# Fitting a minibinder to segregation and condensation protein B

A surface that mixes oily side chains, charged groups and exposed backbone poses a chemical problem: a binder must displace water from it while compensating for the hydrogen bonds that water supplied. Segregation and condensation protein B from Clostridia presented such a site, spread over helices and loops, to a three-helix minibinder of 70 residues. All structures and outcomes here were computed, and none was confirmed by experiment.

Target sequence: MSVLFPINLEGALEALLFVSPEPLSLKKIAQTLELSVEEAKEIVLRLQEKLEQDQRGIMLHFSGEEVWLTTRPDFSVYIERLFKPPAQHLTQATLETLAIIAYKQPVTKTEIELIRGVKADSSIATLLEKGLIEEAGRKDAPGRPIIYRTTAKFLEFFGLKSLDELPPLNLENEAVNDGNNNFEE

Starting binder: NLERLEASMRAKFIYVVAYPDSEEELEELIEEAKALFKEYGRSEEEFEEYREDLEDFYYLVAAKRAARRR

Modelled complex:
């Protein structure tokens, strides 16, 4: 059985992805559709290809073991028009400062400046004004410098549930290889 | 130094989150990242892993914003 007709497993997968607020793992898809993980992967790849061939407004993104629906890049201009993008952009310098805080918090201004190699006063002031970071006390160290961290507004503004949704960055350092150094200091 | 490269690469993750309609600029971010990996003498394999992470995050953010409207 199916009951009278074979189940349209690609259609079922599409429906699951449409209603899901989060990426679905291949394991979860397999369990839900009563398939092996390998069979689920085949269905995922077929649906992905079909959405591409049909030039739909949505596409299937498959990465690692997770699958989700998203909008096609081709239509970003229309989505921008619908939602009116923010009028204000953060500068590259300010984004780098924000990234340091987001990934290494709690951090001080001096720690940020050591990483960036430039003064961070202006970037920190901008981020404080926008409410994306806050003063989180003072470090127990000489001078008792101010500690910065991201705010709940940072998470809300960027649509993140938690800081753990930020991708890790795993770069090899020069001490890892057994004589092969791909990085110069 | 490595920390400088890390900060630049992490900033690109923040960039795609900060600007929800930056989708057509994704290739520019990828090309900038590729140039920096080459400048710092990093392998193509490390760059490809980063590229996949950046693209995944970009499309995840797009999906989350679309779902929030529903």
């Amino acid at each position: 059985m199916s009951v009278l007709f074979p189940i349209n497993l690609e259609g079922a997968l599409e429906a699951l992805l449409f209603v899901s607020p989060e990426p679905l793992s291949l394991k979860k898809i397999a369990q839900t559709l009563e398939l092996s993980v390998e069979e689920a992967k085949e269905i995922v790849l077929r649906l992905q290809e079909k959405l591409e061939q049909d030039q739909r407004g949505i596409m299937l993104h498959f990465s690692g073991e997770e699958v989700w629906l998203t909008t096609r890049p081709d239509f970003s201009v229309y989505i921008e028009r619908l939602f009116k993008p923010p009028a204000q952009h953060l500068t590259q310098a300010t984004l780098e400062t924000l990234a340091i805080i987001a990934y290494k918090q709690p951090v001080t201004k001096t720690e940020i400046e050591l990483i960036r190699g430039v003064k961070a006063d202006s970037s920190i002031a901008t981020l404080l004004e926008k409410g994306l970071i806050e003063e989180a006390g003072r470090k127990d160290a000489p001078g008792r410098p101010i500690i910065y961290r991201t705010t709940a507004k940072f998470l809300e503004f960027f649509g993140l549930k938690s800081l753990d949704e930020l991708p890790p960055l795993n770069l090899e350092n020069e001490a890892v290889n057994d004589g092969n150094n791909n990085f110069e200091e | 130094n490595l920390e400088r490269l890390e900060a630049s690469m992490r900033a690109k993750f923040i960039y795609v989150v900060a600007y929800p309609d930056s989708e057509e600029e994704l290739e520019e971010l990828i090309e900038e990242a590729k140039a920096l990996f080459k400048e710092y003498g990093r392998s193509e394999e490390e760059f490809e892993e980063y590229r996949e992470d950046l693209e995944d995050f970009y499309y995840l953010v797009a999906a989350k914003r679309a779902a929030r409207r529903r």

The binder's first helix lay against target Leu95, Ala99 and Tyr103 and alongside the target loop from Leu166 to Asn173. Its third helix also reached that loop. Each step made one edit to the baseline, meaning the best binder so far.

## 1. Phe57→Arg

Phe57→Arg was predicted to diminish binding. From the third helix, the phenylalanine had rested against target Leu160, Leu166 and Pro167; with arginine, the binder could not be placed reliably. A charged group was probably a poor match for these nonpolar neighbours, and the edit was dropped.

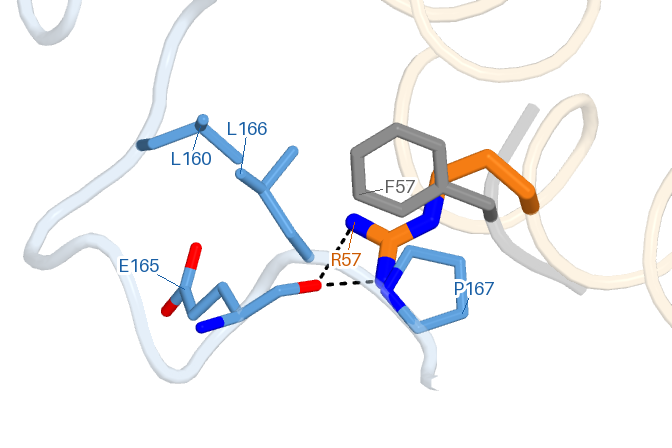
Phe57→Arg, with the old side chain in gray, the new one in orange, and target Leu160, Glu165, Leu166 and Pro167 in blue. Each close-up shows one of several predicted models, with close polar atoms joined by dashes; the text goes by what most predictions agree on, which may be fewer bonds.

## 2. Phe13→Ser

Phe13→Ser came out far behind in the prediction. The ring, on the first helix, had covered target Pro167, and the variant had no dependable binding arrangement. Aromatic rings sit well against proline, whereas a small polar serine presumably left it uncovered. Phenylalanine stayed.

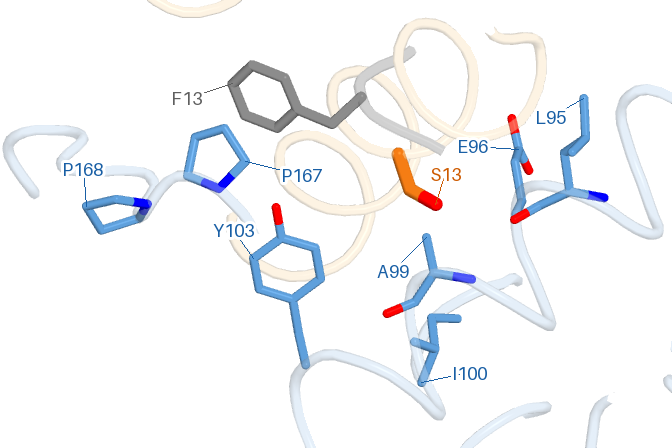
Phe13→Ser laid onto the earlier design's pose, near target Ala99, Tyr103 and Pro167.

## 3. Ile14→Leu

With Ile14→Leu, predicted affinity increased, and the variant became the baseline. This first-helix position kept its contact with target Ala99 and exchanged target Leu166 for Phe158. Leucine branches farther from the backbone than isoleucine, which may have suited both the helix and this nonpolar patch. Elsewhere, binder Glu3 gained a salt bridge to target Lys104, while binder Lys64 lost one to target Glu22.

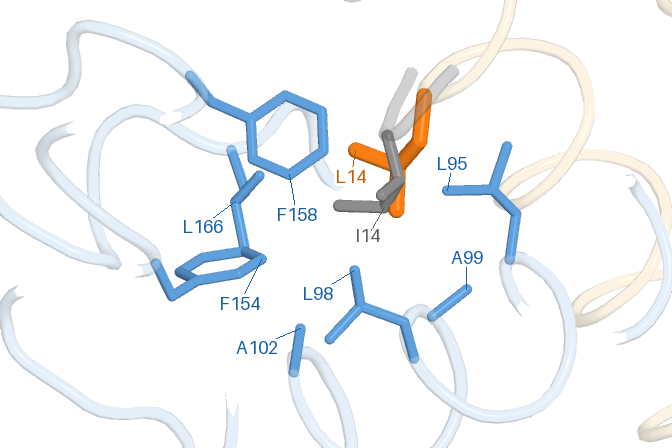
Ile14→Leu among target Leu98, Ala99, Phe154, Phe158 and Leu166.

## 4. Met9→Val

Met9→Val was expected to hurt binding and was set aside. Methionine had extended from the first helix to target Leu169, but valine made no consistent contact, and binder Glu6 also lost hold of that leucine. The short, branched side chain apparently lacked the reach.

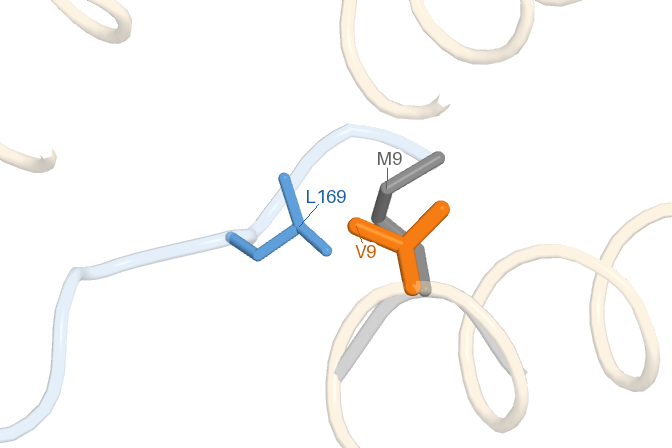
Met9→Val beside target Leu169.

## 5. Tyr19→Gln

Tyr19→Gln made the design much less likely to bind, by the model. In the loop after the first helix, tyrosine had leaned on target His89 and hydrogen-bonded to the backbone of target Leu90. Glutamine only grazed them, and the binder shifted, losing contacts with target Ile100 and Ile115. The rigid ring and its hydroxyl may have anchored this end of the helix. Tyrosine was retained.

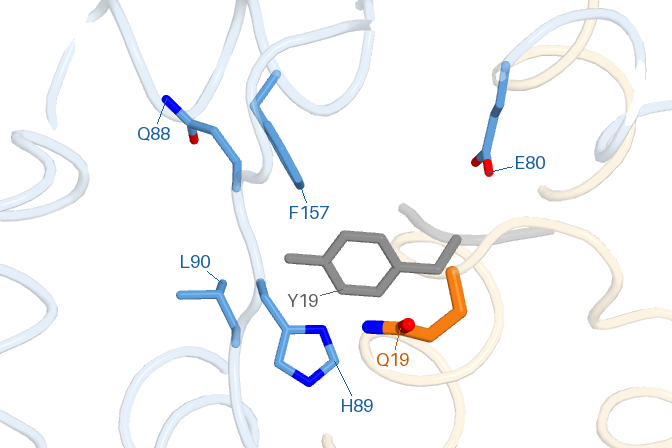
Tyr19→Gln near target Gln88, His89, Leu90 and Phe157.

## 6. Arg10→Gly

Predicted affinity decreased sharply with Arg10→Gly, so the baseline stood. Although close to the like charge of target Lys104, this first-helix arginine had lain against target Tyr103 and Leu169 and hydrogen-bonded to the latter's backbone. The glycine variant had no trustworthy placement. Glycine removes the side chain and tends to loosen helices, and either effect could have contributed.

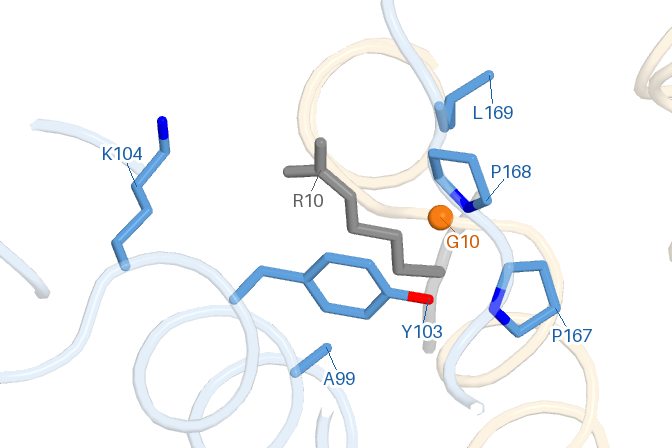
Arg10→Gly laid onto the earlier design's pose, with target Tyr103, Lys104 and Leu169.

## 7. Arg10→Leu

Arg10→Leu came out behind in the prediction and was not kept. Leucine still touched target Tyr103 and Leu169, added target Ala99 and Pro167, and removed the like-charge pairing. However, the backbone hydrogen bond disappeared, as did binder Met9's contact with target Leu169. Together with the glycine result, this suggested that arginine's length and polar tip supplied something that nonpolar bulk could not replace.

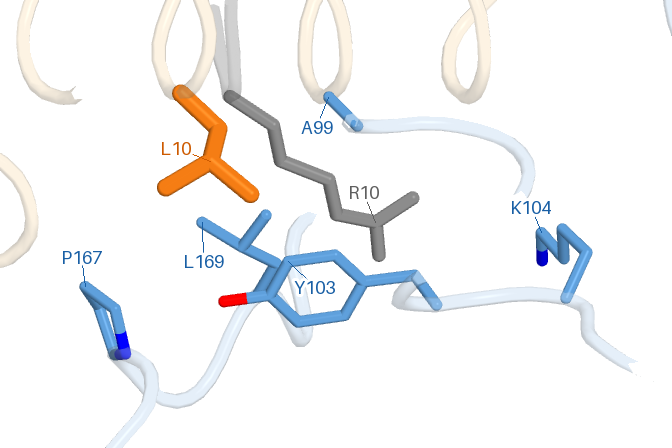
Arg10→Leu among target Ala99, Tyr103, Lys104, Pro167 and Leu169.

## 8. Ala11→Gln

Ala11→Gln was predicted to diminish binding greatly. Alanine's methyl group, on the first helix, had nestled against target Leu95 and Glu96; with glutamine, the binder's position became uncertain. The helices probably approached too closely here to admit a longer side chain, and alanine remained.

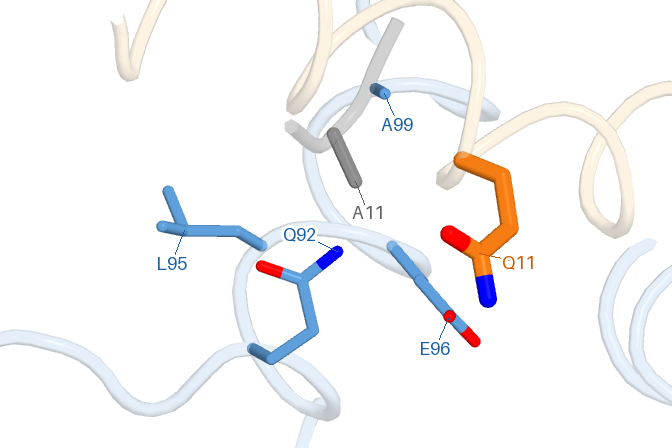
Ala11→Gln laid onto the earlier design's pose, facing target Gln92, Leu95, Glu96 and Ala99.

## 9. Glu55→Pro

Glu55→Pro was expected to hurt binding severely and was discarded. The glutamate had no lasting contact with the target, yet its replacement left no reliable complex. Proline lacks the backbone amide hydrogen that a helix needs, so it likely disturbed the binder's third helix.

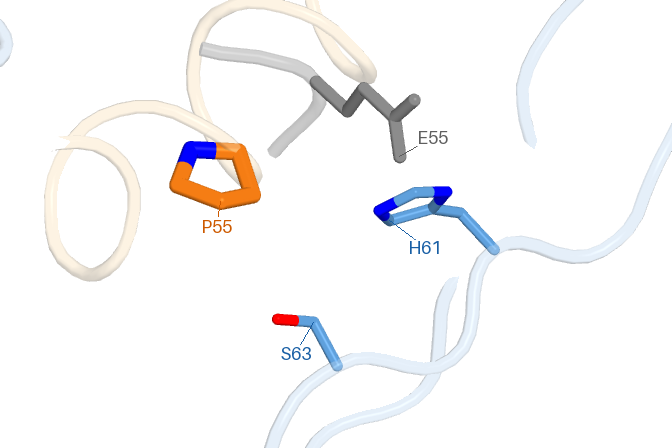
Glu55→Pro laid onto the earlier design's pose, near target His61 and Ser63.

## 10. Arg70→Leu

Arg70→Leu left predicted affinity about the same, and the baseline was unchanged. The binder's terminal arginine had hydrogen-bonded to the backbone of target Phe18, which leucine merely brushed. Chain ends are often mobile, so that bond may have been worth little.

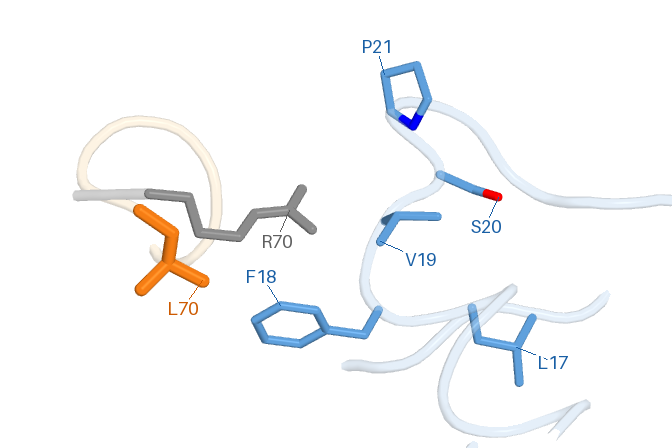
Arg70→Leu beside target Leu17, Phe18 and Val19.

## 11. Glu6→Phe

Glu6→Phe fell far behind in the prediction. Glutamate, on the first helix, had touched target Leu169 and Leu171. Phenylalanine kept only the latter, while binder Leu2 lost target Leu171 and binder Arg42 lost its hydrogen bond to target Glu172. The bulky ring may have unsettled the target loop despite its oily neighbours. Glutamate stayed.

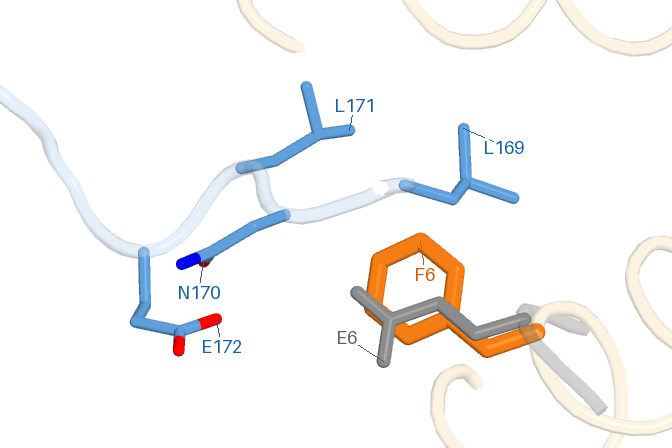
Glu6→Phe along target Leu169, Asn170, Leu171 and Glu172.

## 12. Arg42→Ile

With Arg42→Ile, the design was about as likely to bind, by the model, and the edit was not adopted. From the loop before the third helix, arginine had hydrogen-bonded to the backbone of target Glu172. Isoleucine only skimmed that residue and target Asn173, suggesting that the bond was dispensable.

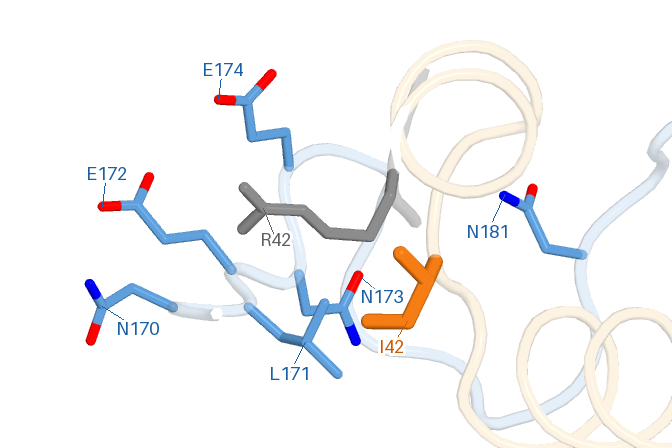
Arg42→Ile near target Leu171, Glu172 and Asn173.

## 13. Lys64→Trp

Lys64→Trp brought a large decrease in predicted affinity and was rejected. The third-helix lysine had formed a salt bridge with target Glu165, whereas tryptophan made only glancing contact with target Gly159. The edit seemingly gave up a charge pair without finding a surface for the large ring.

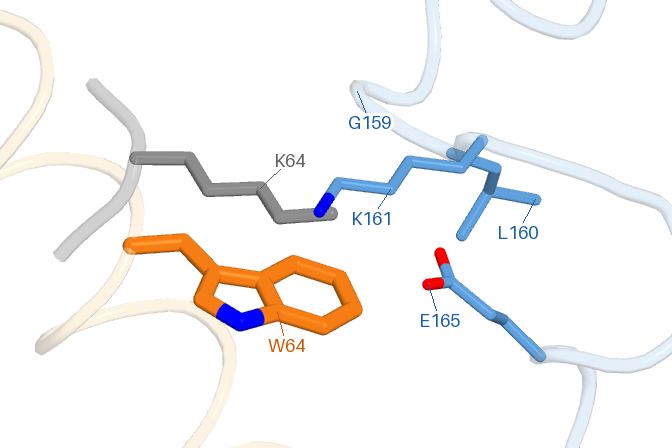
Lys64→Trp near target Gly159, Leu160, Lys161 and Glu165.

## 14. Ala62→Leu

Ala62→Leu came out roughly level in the prediction, so alanine was kept. It had scarcely reached target Thr70 and Thr71 from the third helix, while leucine settled against target Pro73. The added contact perhaps lay too far toward the edge of the interface to matter.

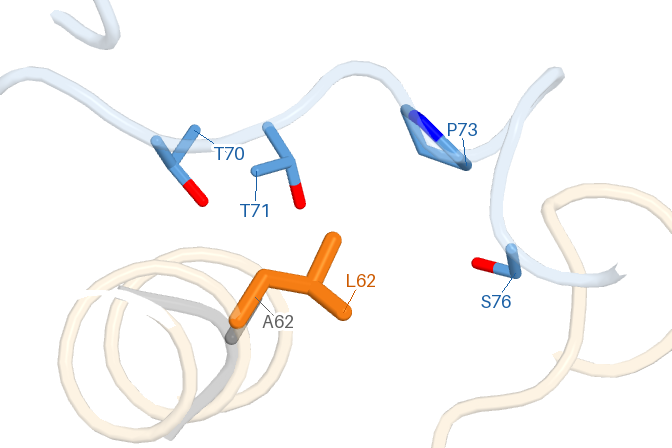
Ala62→Leu with target Thr70, Thr71, Pro73 and Ser76.

## 15. Ala63→Val

Ala63→Val was expected neither to help nor to hurt, and the baseline held. This third-helix alanine had touched target Thr70 and hydrogen-bonded to it through its own backbone. Valine made no persistent contact, again suggesting that this patch contributed little.

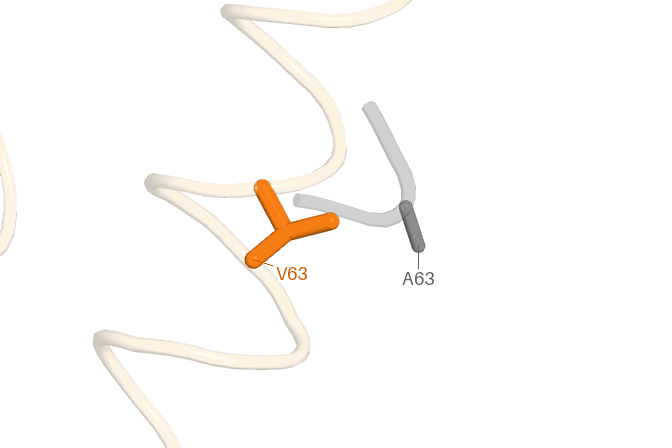
Ala63→Val, with the old binder laid onto the new pose and no target residue close enough to draw.

## 16. Val17→Met

Val17→Met was predicted to boost binding and joined Leu14 in the baseline. Near the end of the first helix, valine had touched target Phe158; methionine kept that contact and extended to target Leu160. Its longer, flexible chain plausibly fitted this nonpolar surface better. Contacts along the target loop also rearranged, with binder Phe13 gaining target Leu169 as binder Glu6 and Met9 lost it.

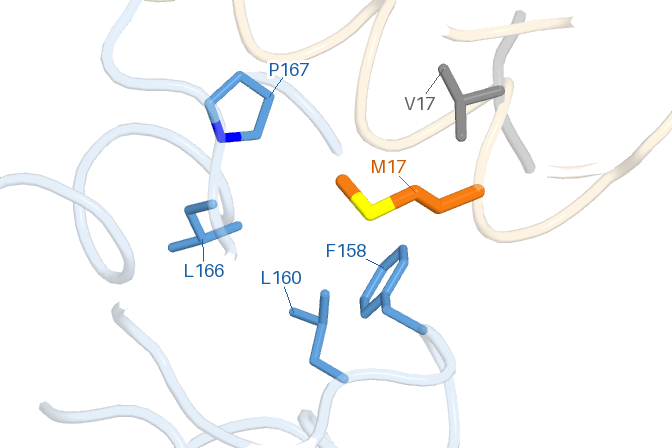
Val17→Met among target Phe158, Leu160, Leu166 and Pro167.

## 17. Phe57→Leu

Phe57→Leu came out ahead in the prediction and was carried forward. Both side chains met target Pro167, so the local contacts did not explain the gain. Elsewhere, binder Glu6 and Met9 regained target Leu169, while binder Glu6 and Arg10 lost hydrogen bonds to the target backbone. Taken with the arginine result, this suggested that the position needed nonpolar character but no aromatic ring.

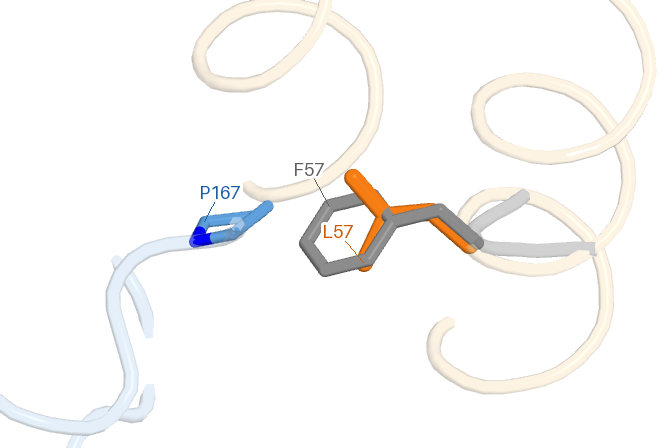
Phe57→Leu beside target Pro167, with the old binder laid onto the new pose.

## What the target wanted

The best design combined Ile14→Leu, Val17→Met and Phe57→Leu. It came out far ahead of the start in the prediction, with a confidently modelled interface.

Final binder: NLERLEASMRAKFLYVMAYPDSEEELEELIEEAKALFKEYGRSEEEFEEYREDLEDLYYLVAAKRAARRR

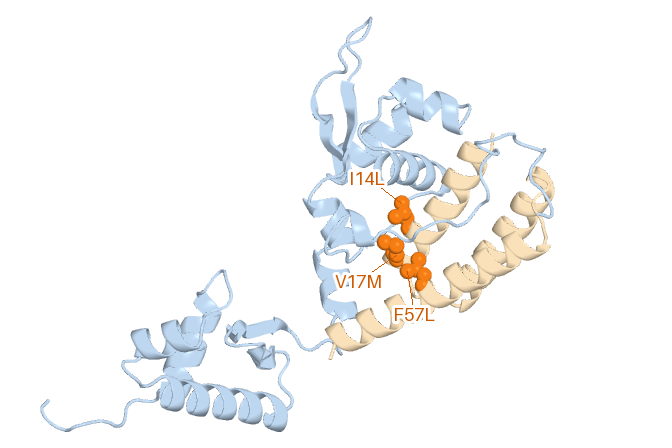
The final complex, with the target in pale blue, the binder in pale orange, and binder Leu14, Met17 and Leu57 as orange spheres.

The predictions favored an interface carried mainly by the binder's first helix. Leucine at position 14 and methionine at 17 suited the nonpolar surface around target Phe158, while binder Phe13 and Leu57 covered target Pro167. A long side chain at 9 reached target Leu169, and a small one at 11 fitted against target Leu95 and Glu96. Glutamate at 6, arginine at 10 and tyrosine at 19 outranked the replacements tried, as did lysine at 64, although its salt bridge was absent from the final interface.

The predictions disfavored shrinking binder positions 9, 10 or 13, enlarging 6, 11 or 64, placing a positive charge at 57, or putting proline within the third helix. Nonpolar replacements at 42, 62, 63 and 70 made little difference. Predicted gains came from adjusting the shape of side chains that were already hydrophobic and already faced the target's nonpolar surface.